Interviewer: The target is an antitoxin SocA-like Panacea domain-containing protein from Lactobacillaceae: MVKYSYNDVADWFLVEGKGKISPKKLQKLVYYAYAWVLTLLNDSSEELNIRLFDDAKFEAWVHGPVLRDLHAEYASYGFENIEEPKEQPEFVEDIQDILEQVWEVYGNYSADQLESMTHQEKPWRNARKDLSPLDSSSTLIDDRDIFNCYIQRVG

The starting antibody Fv, numbered sequentially along each chain, is: VH: QVQLQQSGAELVRPGTSVKVSCKASGYAISILILQWIKQRPGQGLEWIGVISLKYDIIDYNANFKGKATLTADKSSSIVYMQLSSLTSDDSAVYFCARILEVMGRLTVYWGQGTTLTVSS VL: DVVMTQTPLSLPVSLGDQASISCSSSQSVVNSNGDTMLHWYLQKPGQSPKLLIYKVSNRSSGVPDRFSGSGSGTYFTLKISRVEAEDLGVYFCSQNLNLRTTFGGGTKLEIK

Structure prediction before any mutation:
Amino acid sequence: MVKYSYNDVADWFLVEGKGKISPKKLQKLVYYAYAWVLTLLNDSSEELNIRLFDDAKFEAWVHGPVLRDLHAEYASYGFENIEEPKEQPEFVEDIQDILEQVWEVYGNYSADQLESMTHQEKPWRNARKDLSPLDSSSTLIDDRDIFNCYIQRVG
Amino acid sequence: QVQLQQSGAELVRPGTSVKVSCKASGYAISILILQWIKQRPGQGLEWIGVISLKYDIIDYNANFKGKATLTADKSSSIVYMQLSSLTSDDSAVYFCARILEVMGRLTVYWGQGTTLTVSS
Amino acid sequence: DVVMTQTPLSLPVSLGDQASISCSSSQSVVNSNGDTMLHWYLQKPGQSPKLLIYKVSNRSSGVPDRFSGSGSGTYFTLKISRVEAEDLGVYFCSQNLNLRTTFGGGTKLEIK
């Protein structure tokens, strides 16, 4: 079982992004890292024993998946880039490899592009299926939906 | 870390069988796609076959049908290759290699190789 | 099965030279997603092969940008812009369409 904090993952992306990560972009990168670890390290959606972190849960906000406490930590930056000095956390090699792949694939997208990508995927859509597009919500995104969505992208 | 650990070198007699193992670590066993490759000394790479736990497929090079048998133990994350009716032509290094495609990126991880010597 | 033909069999170079290796396939190696499943490996003496280039032109993680792949149809090329000592070894092209892999015969890159 992996024992990292969501803050470890956020700090890793902040260092990798070299001061060019807004709070919205940070949320989406942390979401994709969580999703791919969940998908690549578990054998089935019926028994999700391995998670990148378990100290926070994604909620299906209007603008995509959000960790509430991470939002609060960086809310003062608004839409600006987070320019806090961080030291890059160490991860075991399997996790480090997945984080590097997530950065390579998603790191060049804008925050708005990443938001749009999460809106097109079942985990966010299922958590909001009974809501109007602009309704606020704290509904948790189901890890089984995440696994079932992303496992189809593994070849 | 994604790793493939192969069983150790084998010295065997002609006419016998041998079972080489490849233990996969790092990613979930349910997405394992693992191939076996033969390399005789000073020669190129010859594909033996593939076992995919993701697609429930086992497929062989026609030259190895009846020679090689691939099996897997999901609980231990070990894939086995059995070679039967051994001759000196079977003396080679055998590699397992894990194929993984994620987000359009292809990655191939290789085991360290298992040397098989068939000697009378 | 798809036959991979690789030339030259031996490529002597001086350090700093450009090197070029060719590979052809007996038929198309494009899968149903439109990806061309043509890859390049380097095997150093006593080691397992390592993936250099996947899907014609994409460098694997940690591979220097002096390595480049190109090609289309059934003809493919690996180029090394400035050969370094660590680049010496045997290069293989490979295809793995439909989970069935074949390899080229190999090209030994060695010092003159």

Designer: All structures and changes in binding here are predictions, not measurements.

Interviewer: Heavy-chain Arg105 in CDR-H3 touches target Gln101 and forms a salt bridge with Glu104. If we introduce p.Arg105Ile, should we expect improvement?

Designer: No, expect no meaningful change. Isoleucine lies against target Gln101, Glu104 and Val105, so packing may offset the lost charge pair. The starting design remains our reference.

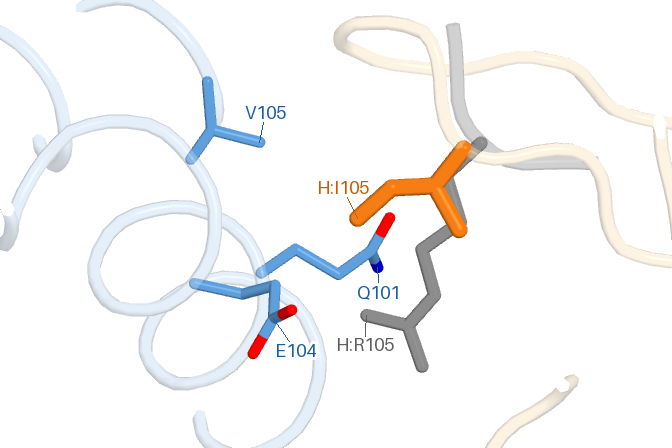
Heavy-chain p.Arg105Ile beside target Gln101, Glu104 and Val105, with the old side chain gray, the new one orange and the target blue. In every panel, a dashed line is a polar contact in that particular model; only those that persist from model to model count as bonds in the text.

Interviewer: Heavy-chain Ala28 in CDR-H1 bonds backbone to backbone with target Leu40 and touches Leu41, Asn42 and Asp43. Would dropping p.Ala28Met mean missing a better binder?

Designer: No, predicted binding falls sharply. Methionine reaches target Leu40 and Val154, but the backbone hydrogen bond disappears, as does heavy-chain Ile29's bond to target Asp43. Its bulk probably displaces the loop.

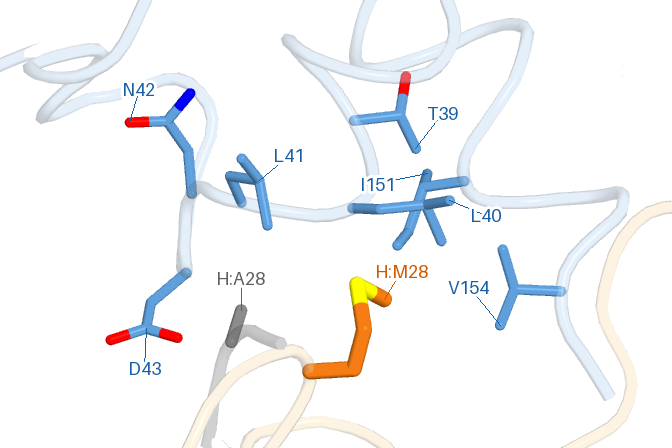
Heavy-chain p.Ala28Met near target Leu40, Asp43 and Val154.

Interviewer: Heavy-chain Met103 in CDR-H3 contacts target Trp36, Gln101, Val105 and Tyr106. Does p.Met103Asn strengthen or weaken the complex?

Designer: Neither, in the prediction. Asparagine keeps the Trp36 contact and hydrogen-bonds to target Tyr106 and Arg153, apparently an even trade for the lost packing.

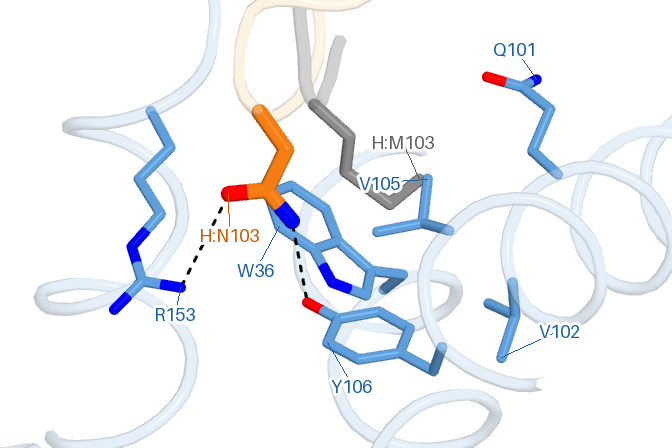
Heavy-chain p.Met103Asn near target Trp36, Tyr106 and Arg153.

Interviewer: Heavy-chain Gly26 in CDR-H1 grazes target Leu41 and Asp94. Comment on whether p.Gly26Thr favours binding.

Designer: It favours predicted binding and becomes the reference. Threonine rests against target Asp94 and, being less flexible than glycine, may steady the loop. Further away, heavy-chain Met103 gains a backbone bond with target Arg153.

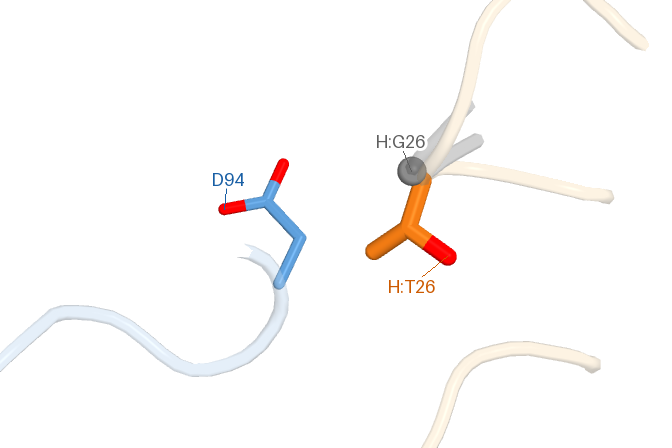
Heavy-chain p.Gly26Thr beside target Asp94.

Interviewer: Besides that bond, heavy-chain Met103 now touches target Trp36, Val105 and Arg153. Should we expect p.Met103Glu to help?

Designer: Yes, improvement is expected, and the reference takes it on. Glutamate keeps those contacts, hydrogen-bonds to target Tyr106 and forms a salt bridge with Arg153. Since neutral asparagine brought no gain earlier, the charge probably matters, despite the like-charged target Glu121 nearby.

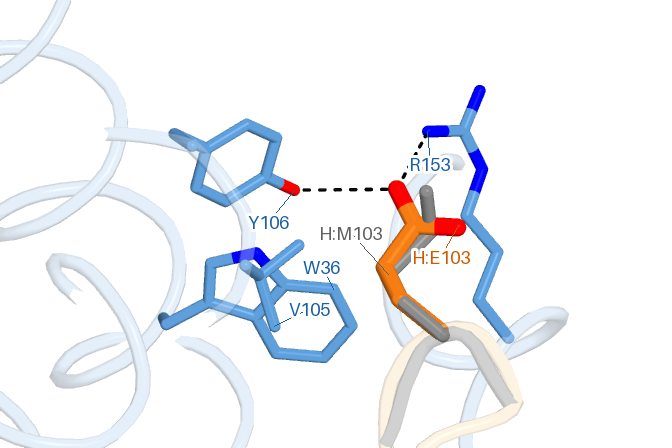
Heavy-chain p.Met103Glu among target Trp36, Val105, Tyr106 and Arg153.

Interviewer: Heavy-chain Thr26 sits against target Asp94. I'm tempted to skip the reversion, p.Thr26Gly. Would I miss anything?

Designer: No, it is predicted to be far worse, and no reliable binding arrangement emerges. Threonine's contact or stiffness seems to matter even with heavy-chain Glu103 present.

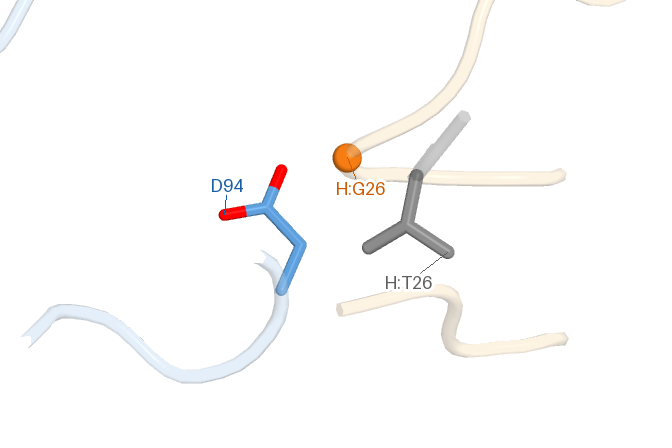
Heavy-chain p.Thr26Gly overlaid on the reference complex beside target Asp94.

Interviewer: Heavy-chain Leu106 in CDR-H3 has no consistent target contact. Does p.Leu106Tyr strengthen or weaken the complex?

Designer: Neither, as modelled. Tyrosine finds no lasting partner on the target either, which likely explains it.

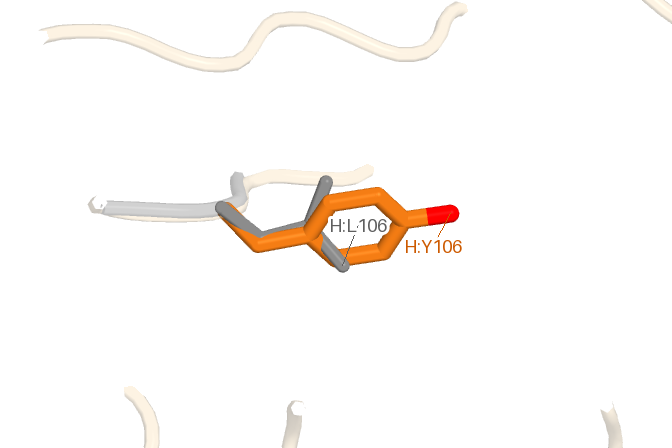
Heavy-chain p.Leu106Tyr, with no target residue close enough to draw.

Interviewer: Back to heavy-chain Ala28, lying along target Leu40 to Asp43. Does p.Ala28Ser favour or disfavour binding?

Designer: It is predicted to do neither. Serine keeps the Leu40 backbone bond and hydrogen-bonds to target Asn42 and Asp43, but heavy-chain Ile29 and Ser30 lose bonds to Asp43. A small residue seems to fit, merely redistributing the bonds.

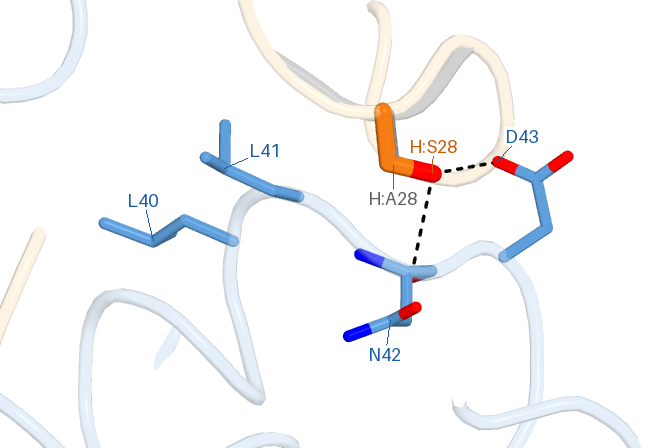
Heavy-chain p.Ala28Ser along target Leu40, Leu41, Asn42 and Asp43.

Interviewer: Heavy-chain Ser30 in CDR-H1 hydrogen-bonds to target Asp43 through both backbone and side chain. Should p.Ser30Arg improve things?

Designer: No, expect a decline. Arginine touches Asp43, but forms no salt bridge and loses the hydrogen bonds. Serine's close fit appears more useful than an opposite charge.

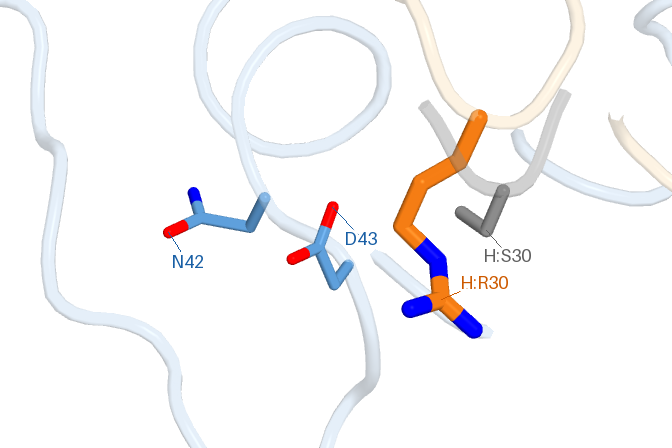
Heavy-chain p.Ser30Arg near target Asn42 and Asp43.

Interviewer: Heavy-chain Ile99 in CDR-H3 only brushes target Gly155. Would leaving out p.Ile99Leu cost us a better binder?

Designer: Yes, keep it; predicted binding improves, making this the reference. Leucine brushes Gly155 just as lightly and a little CDR-H1 contact is lost, so the contacts don't explain the gain.

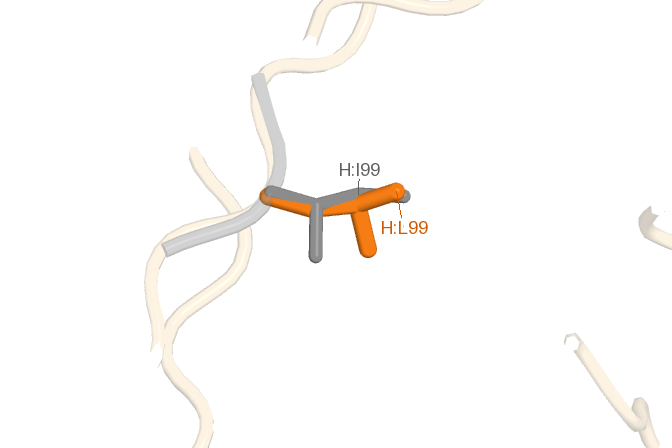
Heavy-chain p.Ile99Leu, with no target residue in drawing range.

Interviewer: Light-chain Ser61 in CDR-L2 is just within reach of target Glu104. Does p.Ser61Glu strengthen or weaken the complex?

Designer: It weakens the modelled complex greatly. The glutamate presses against Glu104, and the negative charges probably repel. Heavy-chain Val2 also loses contact with target Glu93 and Asp97.

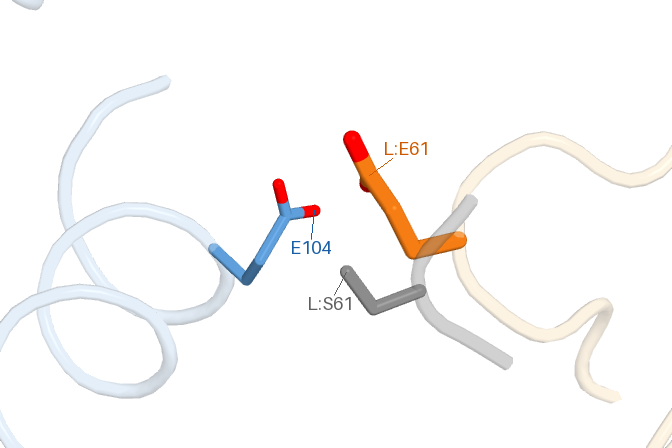
Light-chain p.Ser61Glu beside target Glu104.

Interviewer: Heavy-chain Leu100 in CDR-H3 lightly touches target Leu40, Gln101, Val154 and Gly155. Comment on p.Leu100Ala.

Designer: It strongly disfavours predicted binding. Alanine grazes only Gly155, and heavy-chain Thr26 and Glu103 lose contact with target Asp94 and Val105, respectively. Leucine may fill space that holds both loops in position.

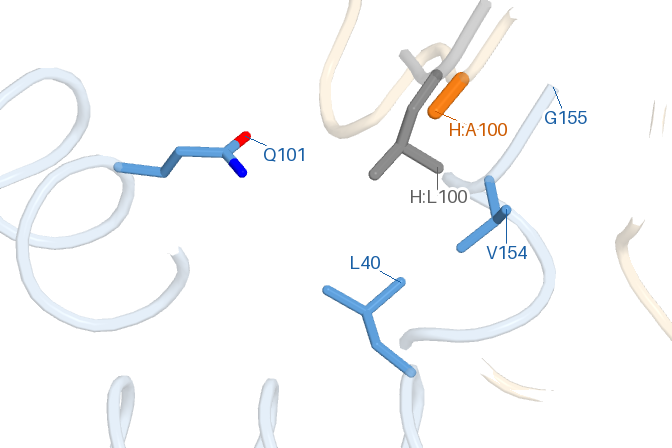
Heavy-chain p.Leu100Ala among target Leu40, Gln101, Val154 and Gly155.

Interviewer: Heavy-chain Ile31 in CDR-H1 leans on target Val154. With p.Ile31Trp, should we expect improvement?

Designer: No, expect a steep decline. Tryptophan adds contacts with target Leu40 and Ile151, while heavy-chain Lys54 loses contact with target Gly155. The ring may be too large to fit comfortably, however much it touches.

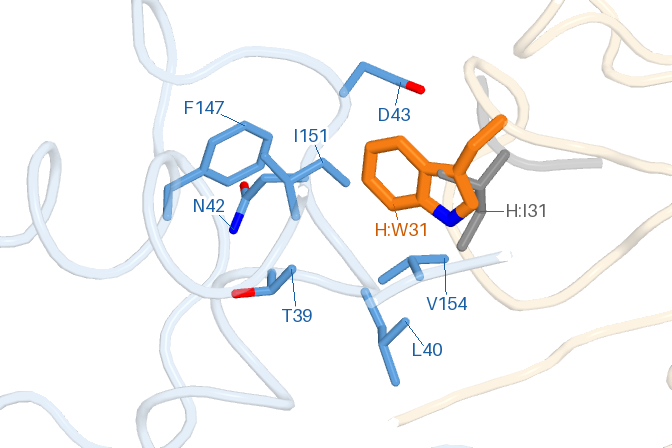
Heavy-chain p.Ile31Trp near target Leu40, Ile151 and Val154.

Interviewer: Heavy-chain Lys54 in CDR-H2 hydrogen-bonds to target Val154's backbone and touches Gly155. Would dropping p.Lys54Thr lose a better binder?

Designer: No, the prediction is much poorer and leaves the antibody's placement uncertain. Threonine is probably too short to reach that backbone.

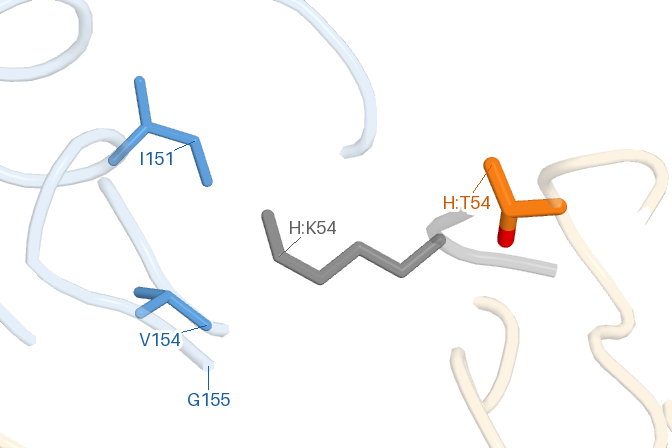
Heavy-chain p.Lys54Thr overlaid on the reference complex near target Ile151, Val154 and Gly155.

Interviewer: Heavy-chain Val102 in CDR-H3 nestles against target Trp36 and Leu40. Does p.Val102Asn strengthen or weaken the complex?

Designer: It is predicted to weaken it severely, with no dependable structure for the complex. A polar amide likely suits this hydrophobic patch poorly.

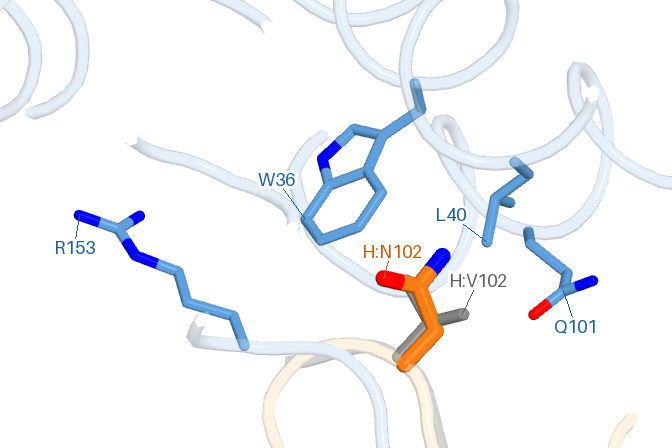
Heavy-chain p.Val102Asn overlaid on the reference complex near target Trp36 and Leu40.

Interviewer: Return to heavy-chain Leu100 and its light contacts with target Leu40, Gln101, Val154 and Gly155. Does p.Leu100Ile favour binding?

Designer: It disfavours predicted binding, though less than alanine. Isoleucine settles against target Val154, while heavy-chain Val2 loses contact with target Asp97. Leucine's shape seems to matter as well as its size.

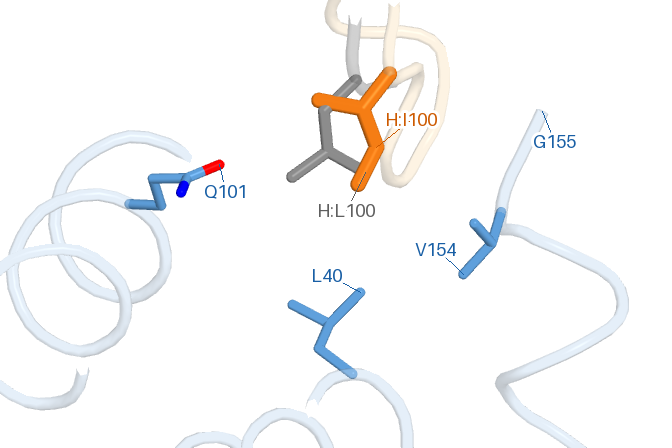
Heavy-chain p.Leu100Ile among target Leu40, Gln101, Val154 and Gly155.

Interviewer: Heavy-chain Ile31 still rests on target Val154. Should we expect p.Ile31Val to improve the binder?

Designer: No, expect a decline. Valine touches target Ile151 and Val154, but heavy-chain Tyr27 loses its target Leu40 contact and Gln101 hydrogen bond. New loop bonds to target Asp94 apparently don't compensate. With tryptophan also worse, isoleucine's size seems best suited to seating the loop.

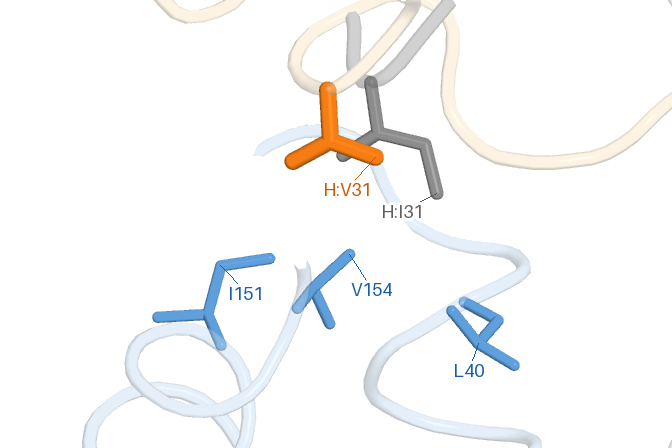
Heavy-chain p.Ile31Val near target Leu40, Ile151 and Val154.

Interviewer: Which design comes out best overall?

Designer: The one carrying heavy-chain p.Gly26Thr, p.Ile99Leu and p.Met103Glu. Its interface is confidently modelled, and it is predicted to bind far better than the start: VH: QVQLQQSGAELVRPGTSVKVSCKASTYAISILILQWIKQRPGQGLEWIGVISLKYDIIDYNANFKGKATLTADKSSSIVYMQLSSLTSDDSAVYFCARLLEVEGRLTVYWGQGTTLTVSS VL: DVVMTQTPLSLPVSLGDQASISCSSSQSVVNSNGDTMLHWYLQKPGQSPKLLIYKVSNRSSGVPDRFSGSGSGTYFTLKISRVEAEDLGVYFCSQNLNLRTTFGGGTKLEIK

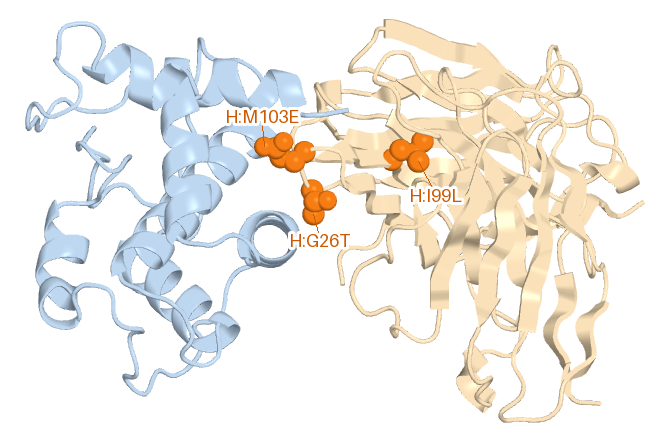
The final complex, with the target pale blue, the antibody pale orange and the changed side chains as orange spheres.

Interviewer: What does this target want from a binder?

Designer: The predictions favour an interface carried by the heavy chain. In CDR-H1, they favour threonine at 26 against target Asp94, a small residue at 28 along target Leu40 to Asp43, serine at 30 bonding to Asp43, and isoleucine at 31 on target Val154. Heavy-chain Tyr27 bonds to target Asp97 and Gln101, and heavy-chain Glu101 to target Gly155, though neither is varied here.

In CDR-H2, they favour lysine's reach at 54. In CDR-H3, they favour leucines at 99 and 100, hydrophobic valine at 102 against target Trp36 and Leu40, and glutamate at 103 pairing with target Arg153. Heavy-chain 105 and 106 tolerate the swaps tried.

They argue against glycine at heavy-chain 26, bulky replacements at 28, 30 or 31, trimming 31, 54 or 100, a polar residue at 102, and a negative charge at light-chain 61 facing target Glu104.